# A nanobody against a Bacillus helix-turn-helix protein

The target is a helix-turn-helix domain-containing protein from Bacillus, and the sequence used may be one domain of it. Its site is mostly helical, with charged side chains beside a patch of aliphatic and aromatic ones.

Target sequence: MRIALKKDSVLKEMELRGWSNYDLAKRMEVSPPTVYRVFNGDRQPGNSFIAQLLKAFNSQDFCKFFIFVDVLPKGNGEEVYHESIISSE

Starting nanobody (VHH): EVQLVESGGGLVQPGGSLRLSCVGSGRISSITSRGWYRQAPGQEPEFLARIFSEGDTLYADSVKGRFTISRDLAKSTVYLQMDYLKPEDTAVYYCNAKNFPGDRQAWGQGTQVTVSS

The two are predicted to dock like this:
Amino acid sequence: MRIALKKDSVLKEMELRGWSNYDLAKRMEVSPPTVYRVFNGDRQPGNSFIAQLLKAFNSQDFCKFFIFVDVLPKGNGEEVYHESIISSE
Amino acid sequence: EVQLVESGGGLVQPGGSLRLSCVGSGRISSITSRGWYRQAPGQEPEFLARIFSEGDTLYADSVKGRFTISRDLAKSTVYLQMDYLKPEDTAVYYCNAKNFPGDRQAWGQGTQVTVSS
């Protein structure tokens, strides 16, 4: 089981605050490439990334920005991710 | 290069409705969101609504409940349904497209909406 970023939720929050990608990276104290790689799915969000994103938005709502996904192997040995929806209220 | 063309503006009476369209062309695969702004003479541009790549939406408080943003991905078109129009909604309406996030923007030429009795 892995964690994925809810891209639209992050973009929406950045829009509300008028933040560029550099503003987000600065407030998270990470490099802009780190933000891009997680956003594009090239890197999984680690524990520190999750904590830094929530801190940057001053939020304790993990489910607003992240979702759990199942990992299934492809027939050729590559991994395939499927969305697992965890509702929060 | 992304090109945006608005249409659907016009004259409408208070309480009426209009639907604006924004057709996109060019390098649209990198677009992460599309939105609508308006500007009345002598005023600063005002954000109205935005739809993001996975379908989530955001609205300005001033139009929430009256305006609805939607899209047709097959036609590369974004719509703004405007209901219960008021004289203060009179402005030039612009559509916008953003590449991730906020680094590059494309703007349409604008379409005039006039709400007058």
């Amino acid at each position: 089981m892995r964690i994925a970023l809810k891209k639209d939720s992050v973009l929406k929050e950045m829009e509300l605050r008028g933040w560029s990608n550099y503003d987000l990276a600065k407030r998270m104290e990470v490099s802009p490439p780190t933000v891009y790689r997680v956003f594009n799915g090239d890197r999984q969000p680690g524990n520190s990334f999750i904590a830094q994103l929530l801190k940057a938005f001053n939020s304790q709502d993990f489910c607003k920005f992240f979702i759990f996904v199942d990992v299934l192997p492809k027939g050729n040995g590559e991994e395939v991710y499927h969305e697992s929806i965890i509702s929060s209220e | 290069e992304v090109q945006l063309v608005e249409s659907g503006g016009g004259l409408v009476q208070p309480g009426g409705s209009l639907r604006l369209s924004c057709v996109g062309s060019g390098r649209i695969s990198s677009i992460t969101s599309r939105g609508w702004y308006r500007q009345a003479p002598g005023q600063e541009p005002e954000f109205l609504a935005r739809i993001f790549s996975e379908g989530d939406t955001l609205y300005a408080d001033s139009v929430k409940g009256r305006f609805t943003i939607s899209r047709d991905l097959a036609k590369s078109t974004v719509y703004l349904q405007m209901d219960y129009l008021k004289p203060e909604d009179t402005a030039v309406y612009y559509c916008n497209a953003k590449n991730f996030p906020g680094d590059r923007q494309a703007w349409g030429q604008g379409t005039q909406v006039t709400v007058s009795s």

All structures and effects on binding come from computational prediction, not measurement. Numbering is sequential along each chain and follows no antibody scheme.

In the starting model, the binder's second complementarity-determining region (CDR2) lies along the target helix bearing Asp8, Leu11, Lys12 and Glu15. Binder Arg50 and Lys98 both form salt bridges with that glutamate, while Phe100, in CDR3, rests against target Leu11, Asn21, Val35 and Phe39.

## CDR1 and the CDR2 turn

Trial 1 introduces Ser30→Thr/Arg34→Met/Ser53→Val, and predicted affinity improves. Binder Met34 reaches target Ile86, where arginine had no steady partner. Val53 gives up serine's side-chain hydrogen bond to target Asp8, keeps the backbone one, and settles against target Lys7. Position 30 makes no lasting contact either way. Added nonpolar packing may explain the gain, though no single change can be credited. All three are carried forward.

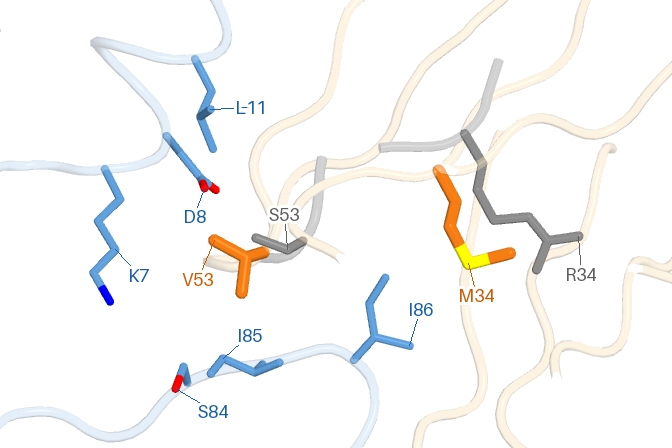
Ser53→Val and Arg34→Met near target Lys7, Asp8 and Ile86, with old side chains in gray, new ones in orange and target residues in blue. Dashes in these pictures mark polar contacts in a single prediction; the description keeps to bonds found in a majority of the models.

The variant in trial 2, Phe52→Ile/Glu54→Trp/Asp56→Ser, is modelled as a much poorer binder than the best design so far. It cannot be placed reliably, so only the old contacts offer clues. The Phe52 ring covered target Asp8, Leu11, Lys12 and Glu15, Glu54 hydrogen-bonded to the target backbone, and Asp56 paired with target Lys12. Any of these could be missed, and the changes are dropped.

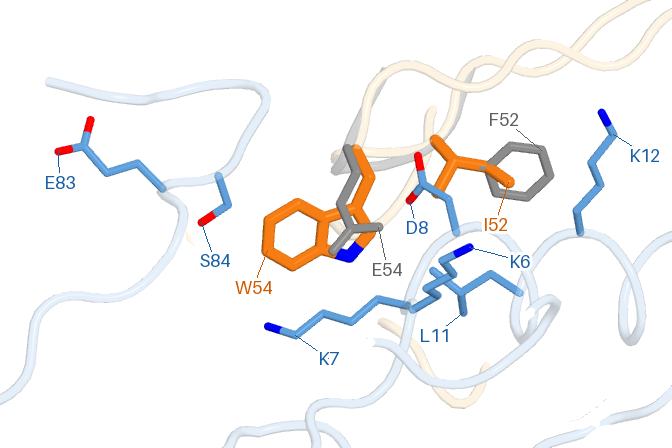
Glu54→Trp and Phe52→Ile laid onto the earlier pose, near target Lys7, Asp8, Leu11 and Lys12.

For Thr32→Tyr, in trial 3, the prediction points to little effect on affinity. Threonine already touches target Phe39, and tyrosine extends the contact to target Leu11. The extra reach brings no evident benefit, so Thr32 stays.

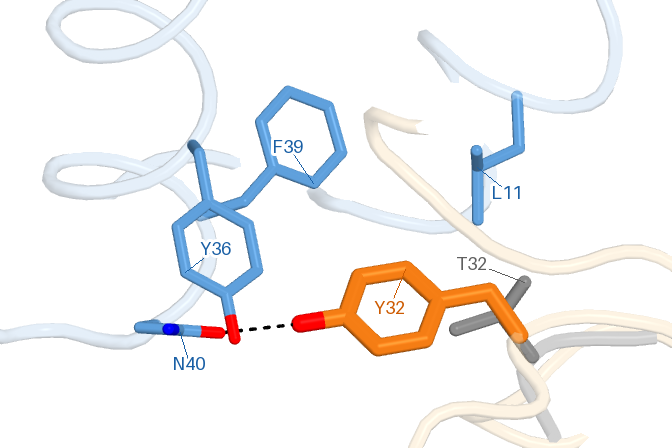
Thr32→Tyr with target Leu11, Tyr36, Phe39 and Asn40.

## CDR3 and CDR2 on the helical face

Trial 4 makes Asn99→Trp/Pro101→Gln, and computed affinity rises. Like proline, Gln101 lies against target Tyr36, but its amide also hydrogen-bonds to that residue. The backbone of binder Phe100 gains a hydrogen bond to target Asn21. These polar links are a plausible cause, although Trp99, which has no steady target contact, could act through the shape of the loop. Both changes are kept.

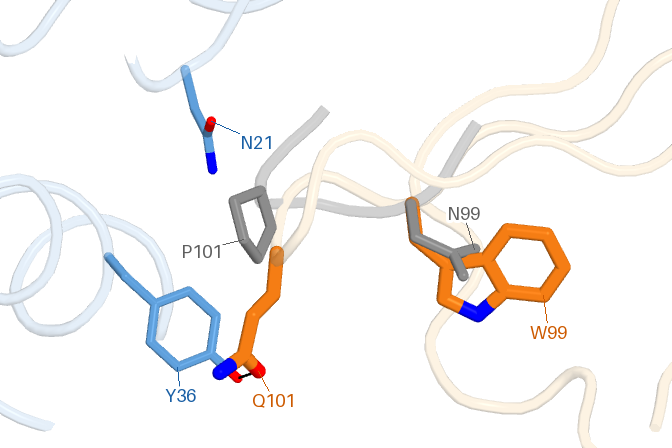
Pro101→Gln and Asn99→Trp with target Asn21 and Tyr36.

In trial 5, Phe52→Tyr/Gly55→Tyr behaves in the model as a far weaker binder. Tyr52 still meets target Asp8, Leu11 and Lys12, but neither it nor binder Arg50 now packs against target Glu15. Position 55 keeps its backbone bond to target Asp8. The added hydroxyl at 52 may fit badly, or the turn may need the backbone freedom of glycine. Neither change is retained.

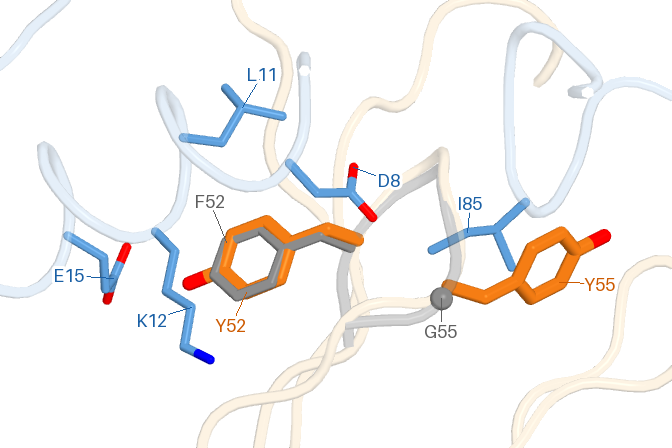
Phe52→Tyr and Gly55→Tyr beside target Asp8, Leu11, Lys12 and Glu15.

Lys98→Asn/Asp103→Pro, in trial 6, signals a possible large loss of predicted affinity. No dependable pose emerges, and the pair is set aside. Neutral asparagine cannot replace the salt bridge from Lys98 to target Glu15. Proline, meanwhile, replaces an aspartate that lay along target Ser20, Asn21 and Tyr22 and hydrogen-bonded to the backbone there. Two separate attachments are probably disturbed at once.

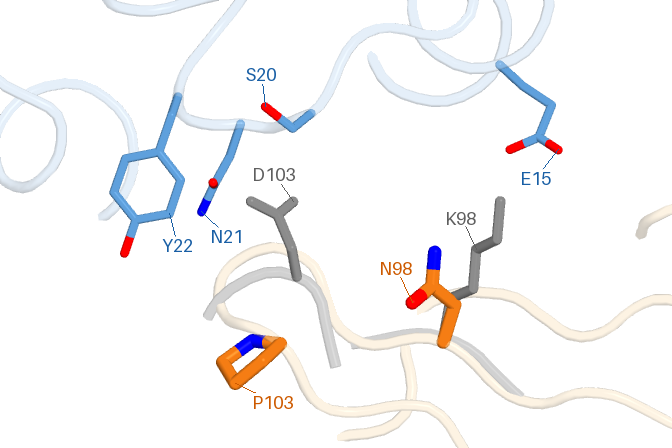
Asp103→Pro and Lys98→Asn superimposed on the earlier pose, with target Glu15, Ser20, Asn21 and Tyr22.

Trial 7 introduces Ile31→Val/Phe52→Tyr/Gly102→Asp, and predicted affinity falls steeply. Val31 loses the packing and backbone hydrogen bond that isoleucine made with target Ile85, and Asp102 finds no steady partner. Some contacts form elsewhere, but binder positions 50 and 52 again lose their packing against target Glu15. The repetition casts suspicion on Tyr52, though neither trial isolates it. All three changes are discarded.

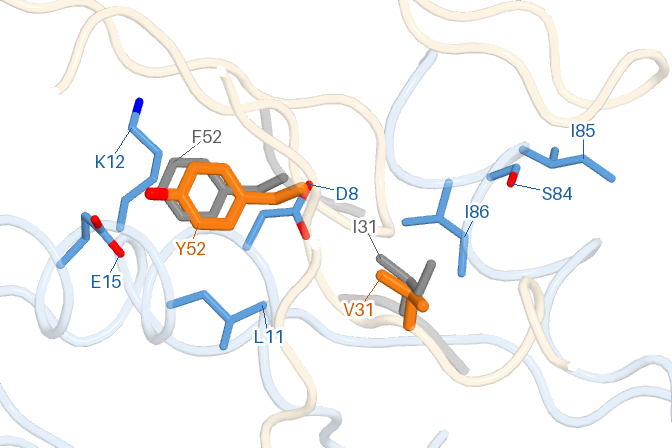
Phe52→Tyr and Ile31→Val with target residues including Leu11, Glu15 and Ile85.

The variant in trial 8, Thr32→Asp/Gln101→Phe, is expected to bind much less well and is not kept. Phe101 stays against target Tyr36 but cannot supply glutamine's hydrogen bond, and binder Asp103 loses contact with target Tyr22. Asp32 still touches target Phe39, which puts a carboxylate against a nonpolar ring, probably at a cost in hydration.

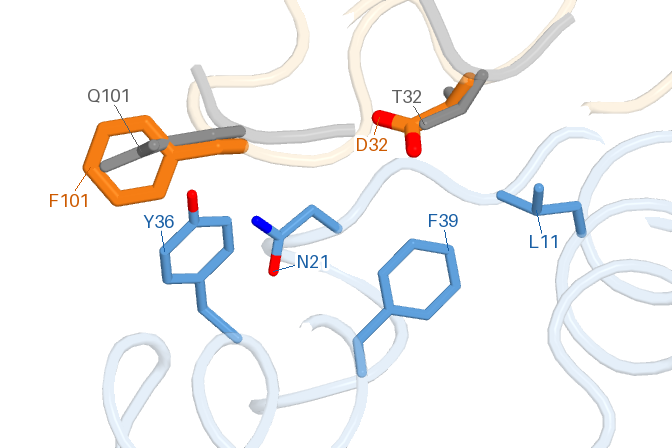
Gln101→Phe and Thr32→Asp near target Leu11, Asn21, Tyr36 and Phe39.

For Thr32→Ser/Glu54→Asp/Gln101→Val, in trial 9, the prediction suggests a severe drop in affinity. The pose is too uncertain to read, but each side chain is smaller than before. Serine offers less surface to target Phe39, aspartate may not reach the backbone of target Lys7 and Asp8, and valine's side chain cannot hydrogen-bond to target Tyr36. The best design so far stands.

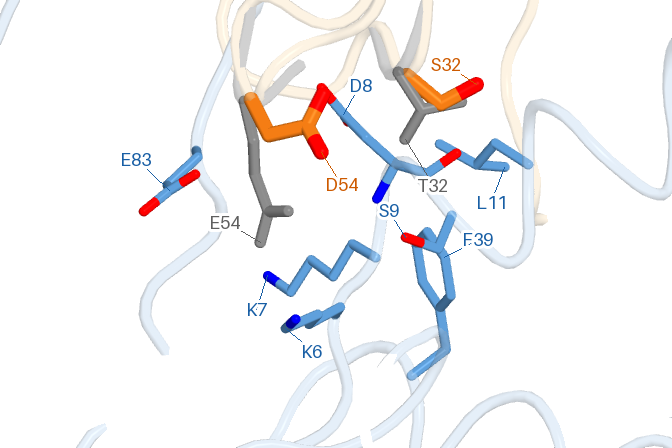
Glu54→Asp and Thr32→Ser placed on the earlier pose, near target Lys7, Asp8, Leu11 and Phe39.

Trial 10 makes the single change Gly102→Pro, and computed affinity improves. The contacts do not explain this. Glycine only grazed target Asn21 and Tyr22, and proline has no steady contact. Binder Phe100 even loses its packing with target Leu11, while binder Gln101 and Asp103 lose their hydrogen bonds to target Tyr36 and Asn21, respectively. Proline restricts the backbone and may favor a useful CDR3 conformation. It is carried forward, in a design where Gln101 hydrogen-bonds to target Asn21.

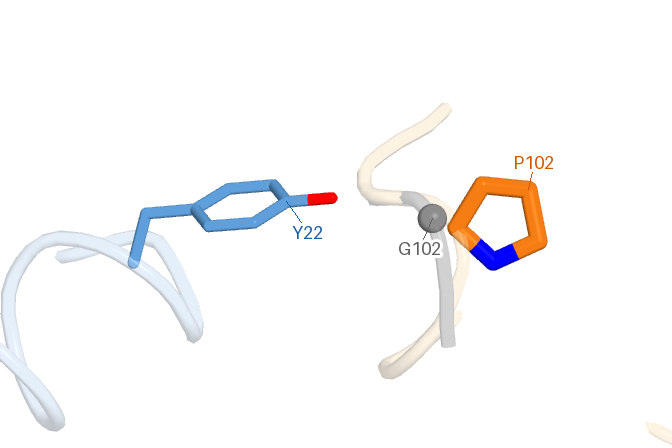
Gly102→Pro with target Tyr22.

In trial 11, Phe52→Leu/Gly55→Met/Asp56→Tyr is modelled as a greatly weakened binder, with no trustworthy pose. The changes remove the flat ring lying on the target helix, the glycine in the turn and the salt bridge to target Lys12. Generally hydrophobic replacements seem unable to stand in for this combination of shape and charge, and none is adopted.

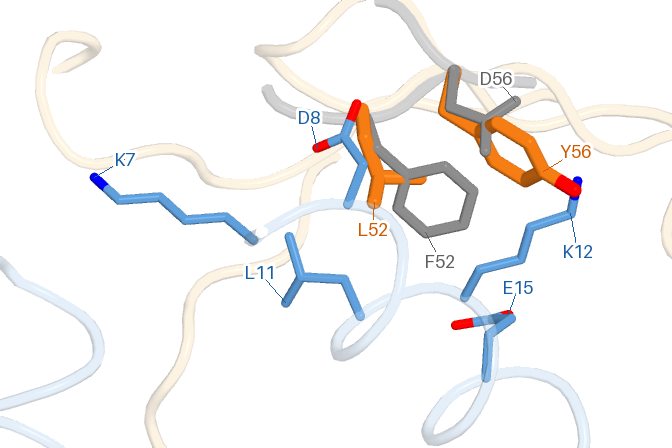
Phe52→Leu and Asp56→Tyr laid onto the earlier pose, with target Asp8, Leu11, Lys12 and Glu15.

## The aromatic patch and the charged helix

Asp56→Asn/Leu58→Phe/Phe100→Tyr, in trial 12, points to a large loss of predicted affinity. The variant has no reliable placement and is dropped. Asn56 lacks the charge that paired with target Lys12, and Phe58 adds bulk where leucine fitted against target Lys12, Glu15 and Leu16. Tyr100 would bring a hydroxyl toward the largely nonpolar patch around target Met14, Val35 and Phe39. These possible costs cannot be separated.

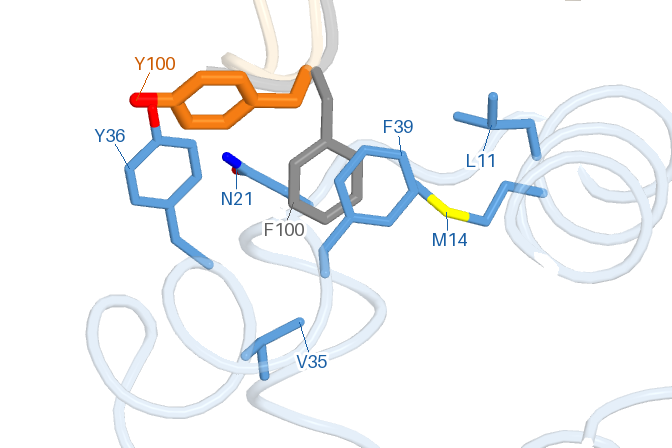
Phe100→Tyr superimposed on the earlier pose, among target Met14, Asn21, Val35, Tyr36 and Phe39.

Trial 13 introduces Lys98→His alone, and predicted affinity falls sharply. The salt bridge to target Glu15 gives way to a glancing contact, and the binder shifts. Histidine is shorter than lysine and mostly uncharged at neutral pH, so the position appears to need reach, positive charge or both. That reading also fits the asparagine variant of trial 6. Lys98 stays.

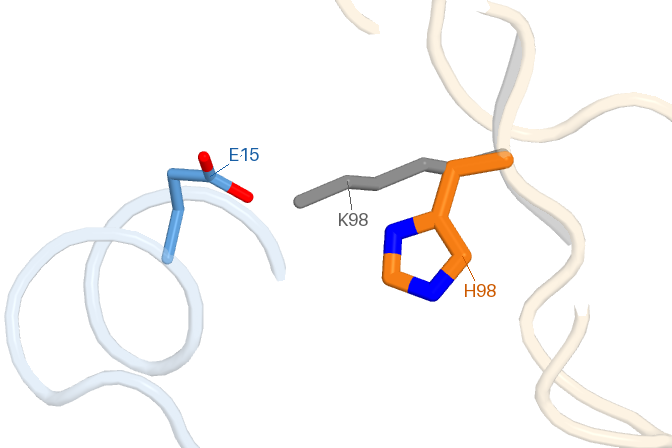
Lys98→His beside target Glu15.

The variant in trial 14, Phe100→Trp, behaves in the model as a weaker binder. Tryptophan keeps the ring's packing partners and adds target Leu11, but the backbone hydrogen bond to target Asn21 disappears. The pose moves, taking binder Gln101 off target Tyr36 and binder Asp103 off target Ser20. The larger ring seems to fit only at its neighbors' expense, so Phe100 remains.

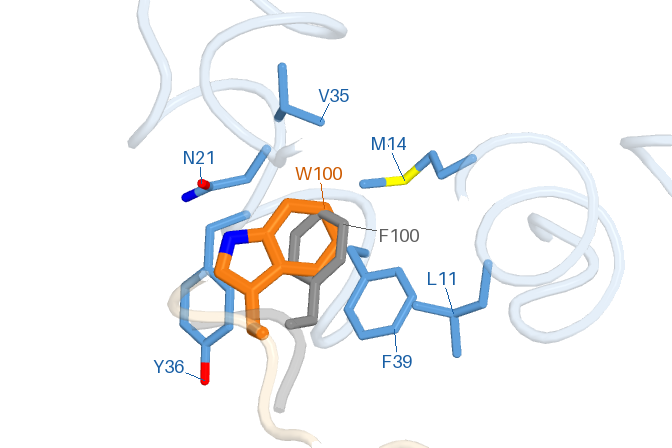
Phe100→Trp among target Leu11, Met14, Asn21, Val35, Tyr36 and Phe39.

For Arg50→Tyr/Asp56→Glu, in trial 15, the prediction indicates a steep loss of affinity, and no clear pose results. Tyrosine cannot reproduce arginine's salt bridge to target Glu15. Glu56 keeps the negative charge, but its extra length may spoil the fit against target Asp8 and Lys12. The pair is not carried forward.

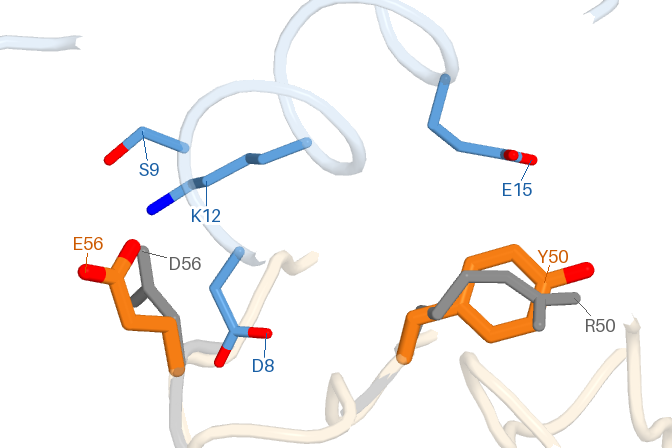
Asp56→Glu and Arg50→Tyr placed on the earlier pose, near target Asp8, Lys12 and Glu15.

Trial 16 makes Phe52→Lys/Gly55→Pro/Gln101→Leu, and computed affinity is far lower. With no credible pose, the reasons are conjecture. Lys52 would put a positive charge near target Lys12, Pro55 lacks the backbone NH with which glycine probably bonds to target Asp8, and Leu101 has no side-chain amide for target Asn21. The changes are discarded.

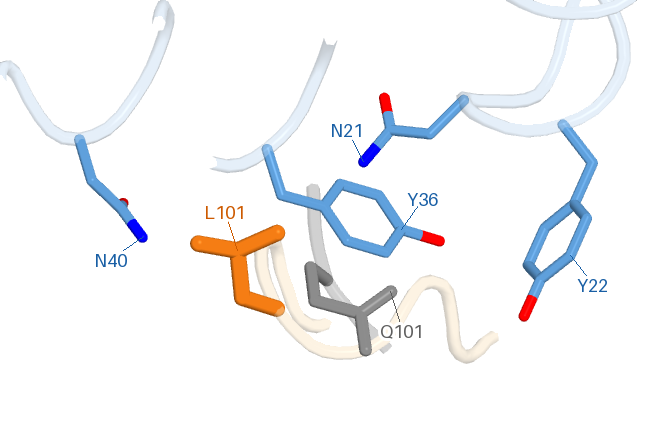
Gln101→Leu laid onto the earlier pose, with target Asn21, Tyr22, Tyr36 and Asn40.

## The interface as a whole

The best design overall comes from trial 10 and carries Ser30→Thr/Arg34→Met/Ser53→Val/Asn99→Trp/Pro101→Gln/Gly102→Pro. It is predicted to bind far better than the starting nanobody, and its interface is modelled with confidence.

Final sequence: EVQLVESGGGLVQPGGSLRLSCVGSGRISTITSMGWYRQAPGQEPEFLARIFVEGDTLYADSVKGRFTISRDLAKSTVYLQMDYLKPEDTAVYYCNAKWFQPDRQAWGQGTQVTVSS

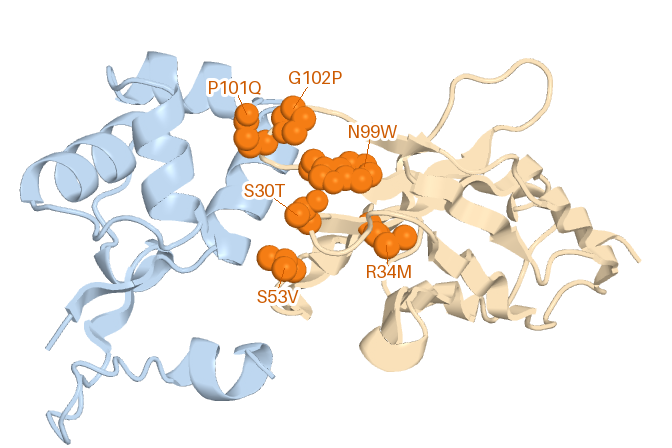
The final complex, with the target in pale blue, the binder in pale orange and side chains that differ from the start as orange spheres.

Along the target's charged helix, the predictions favor long, positive side chains at binder positions 50 and 98, facing target Glu15, with the clearest evidence for Lys98. They also favor Phe52 and Leu58 lying on the helix, and a Val53, Glu54, Gly55 and Asp56 turn that offers its backbone to target Asp8 and a carboxylate to target Lys12. These CDR2 preferences rest on grouped changes.

At the aromatic patch, they favor binder Phe100 against target Met14, Val35, Tyr36 and Phe39, followed by a hydrogen-bonding Gln101, a rigid Pro102, and Asp103 beside target Ser20 and Tyr22. Binder position 32 accepts threonine or tyrosine against target Phe39.

The predictions argue against removing the salt bridges or enlarging Phe100. Less certainly, since these changes never appear alone, they also discourage replacing Phe52 or Gly55 and putting a purely hydrophobic side chain in place of Gln101.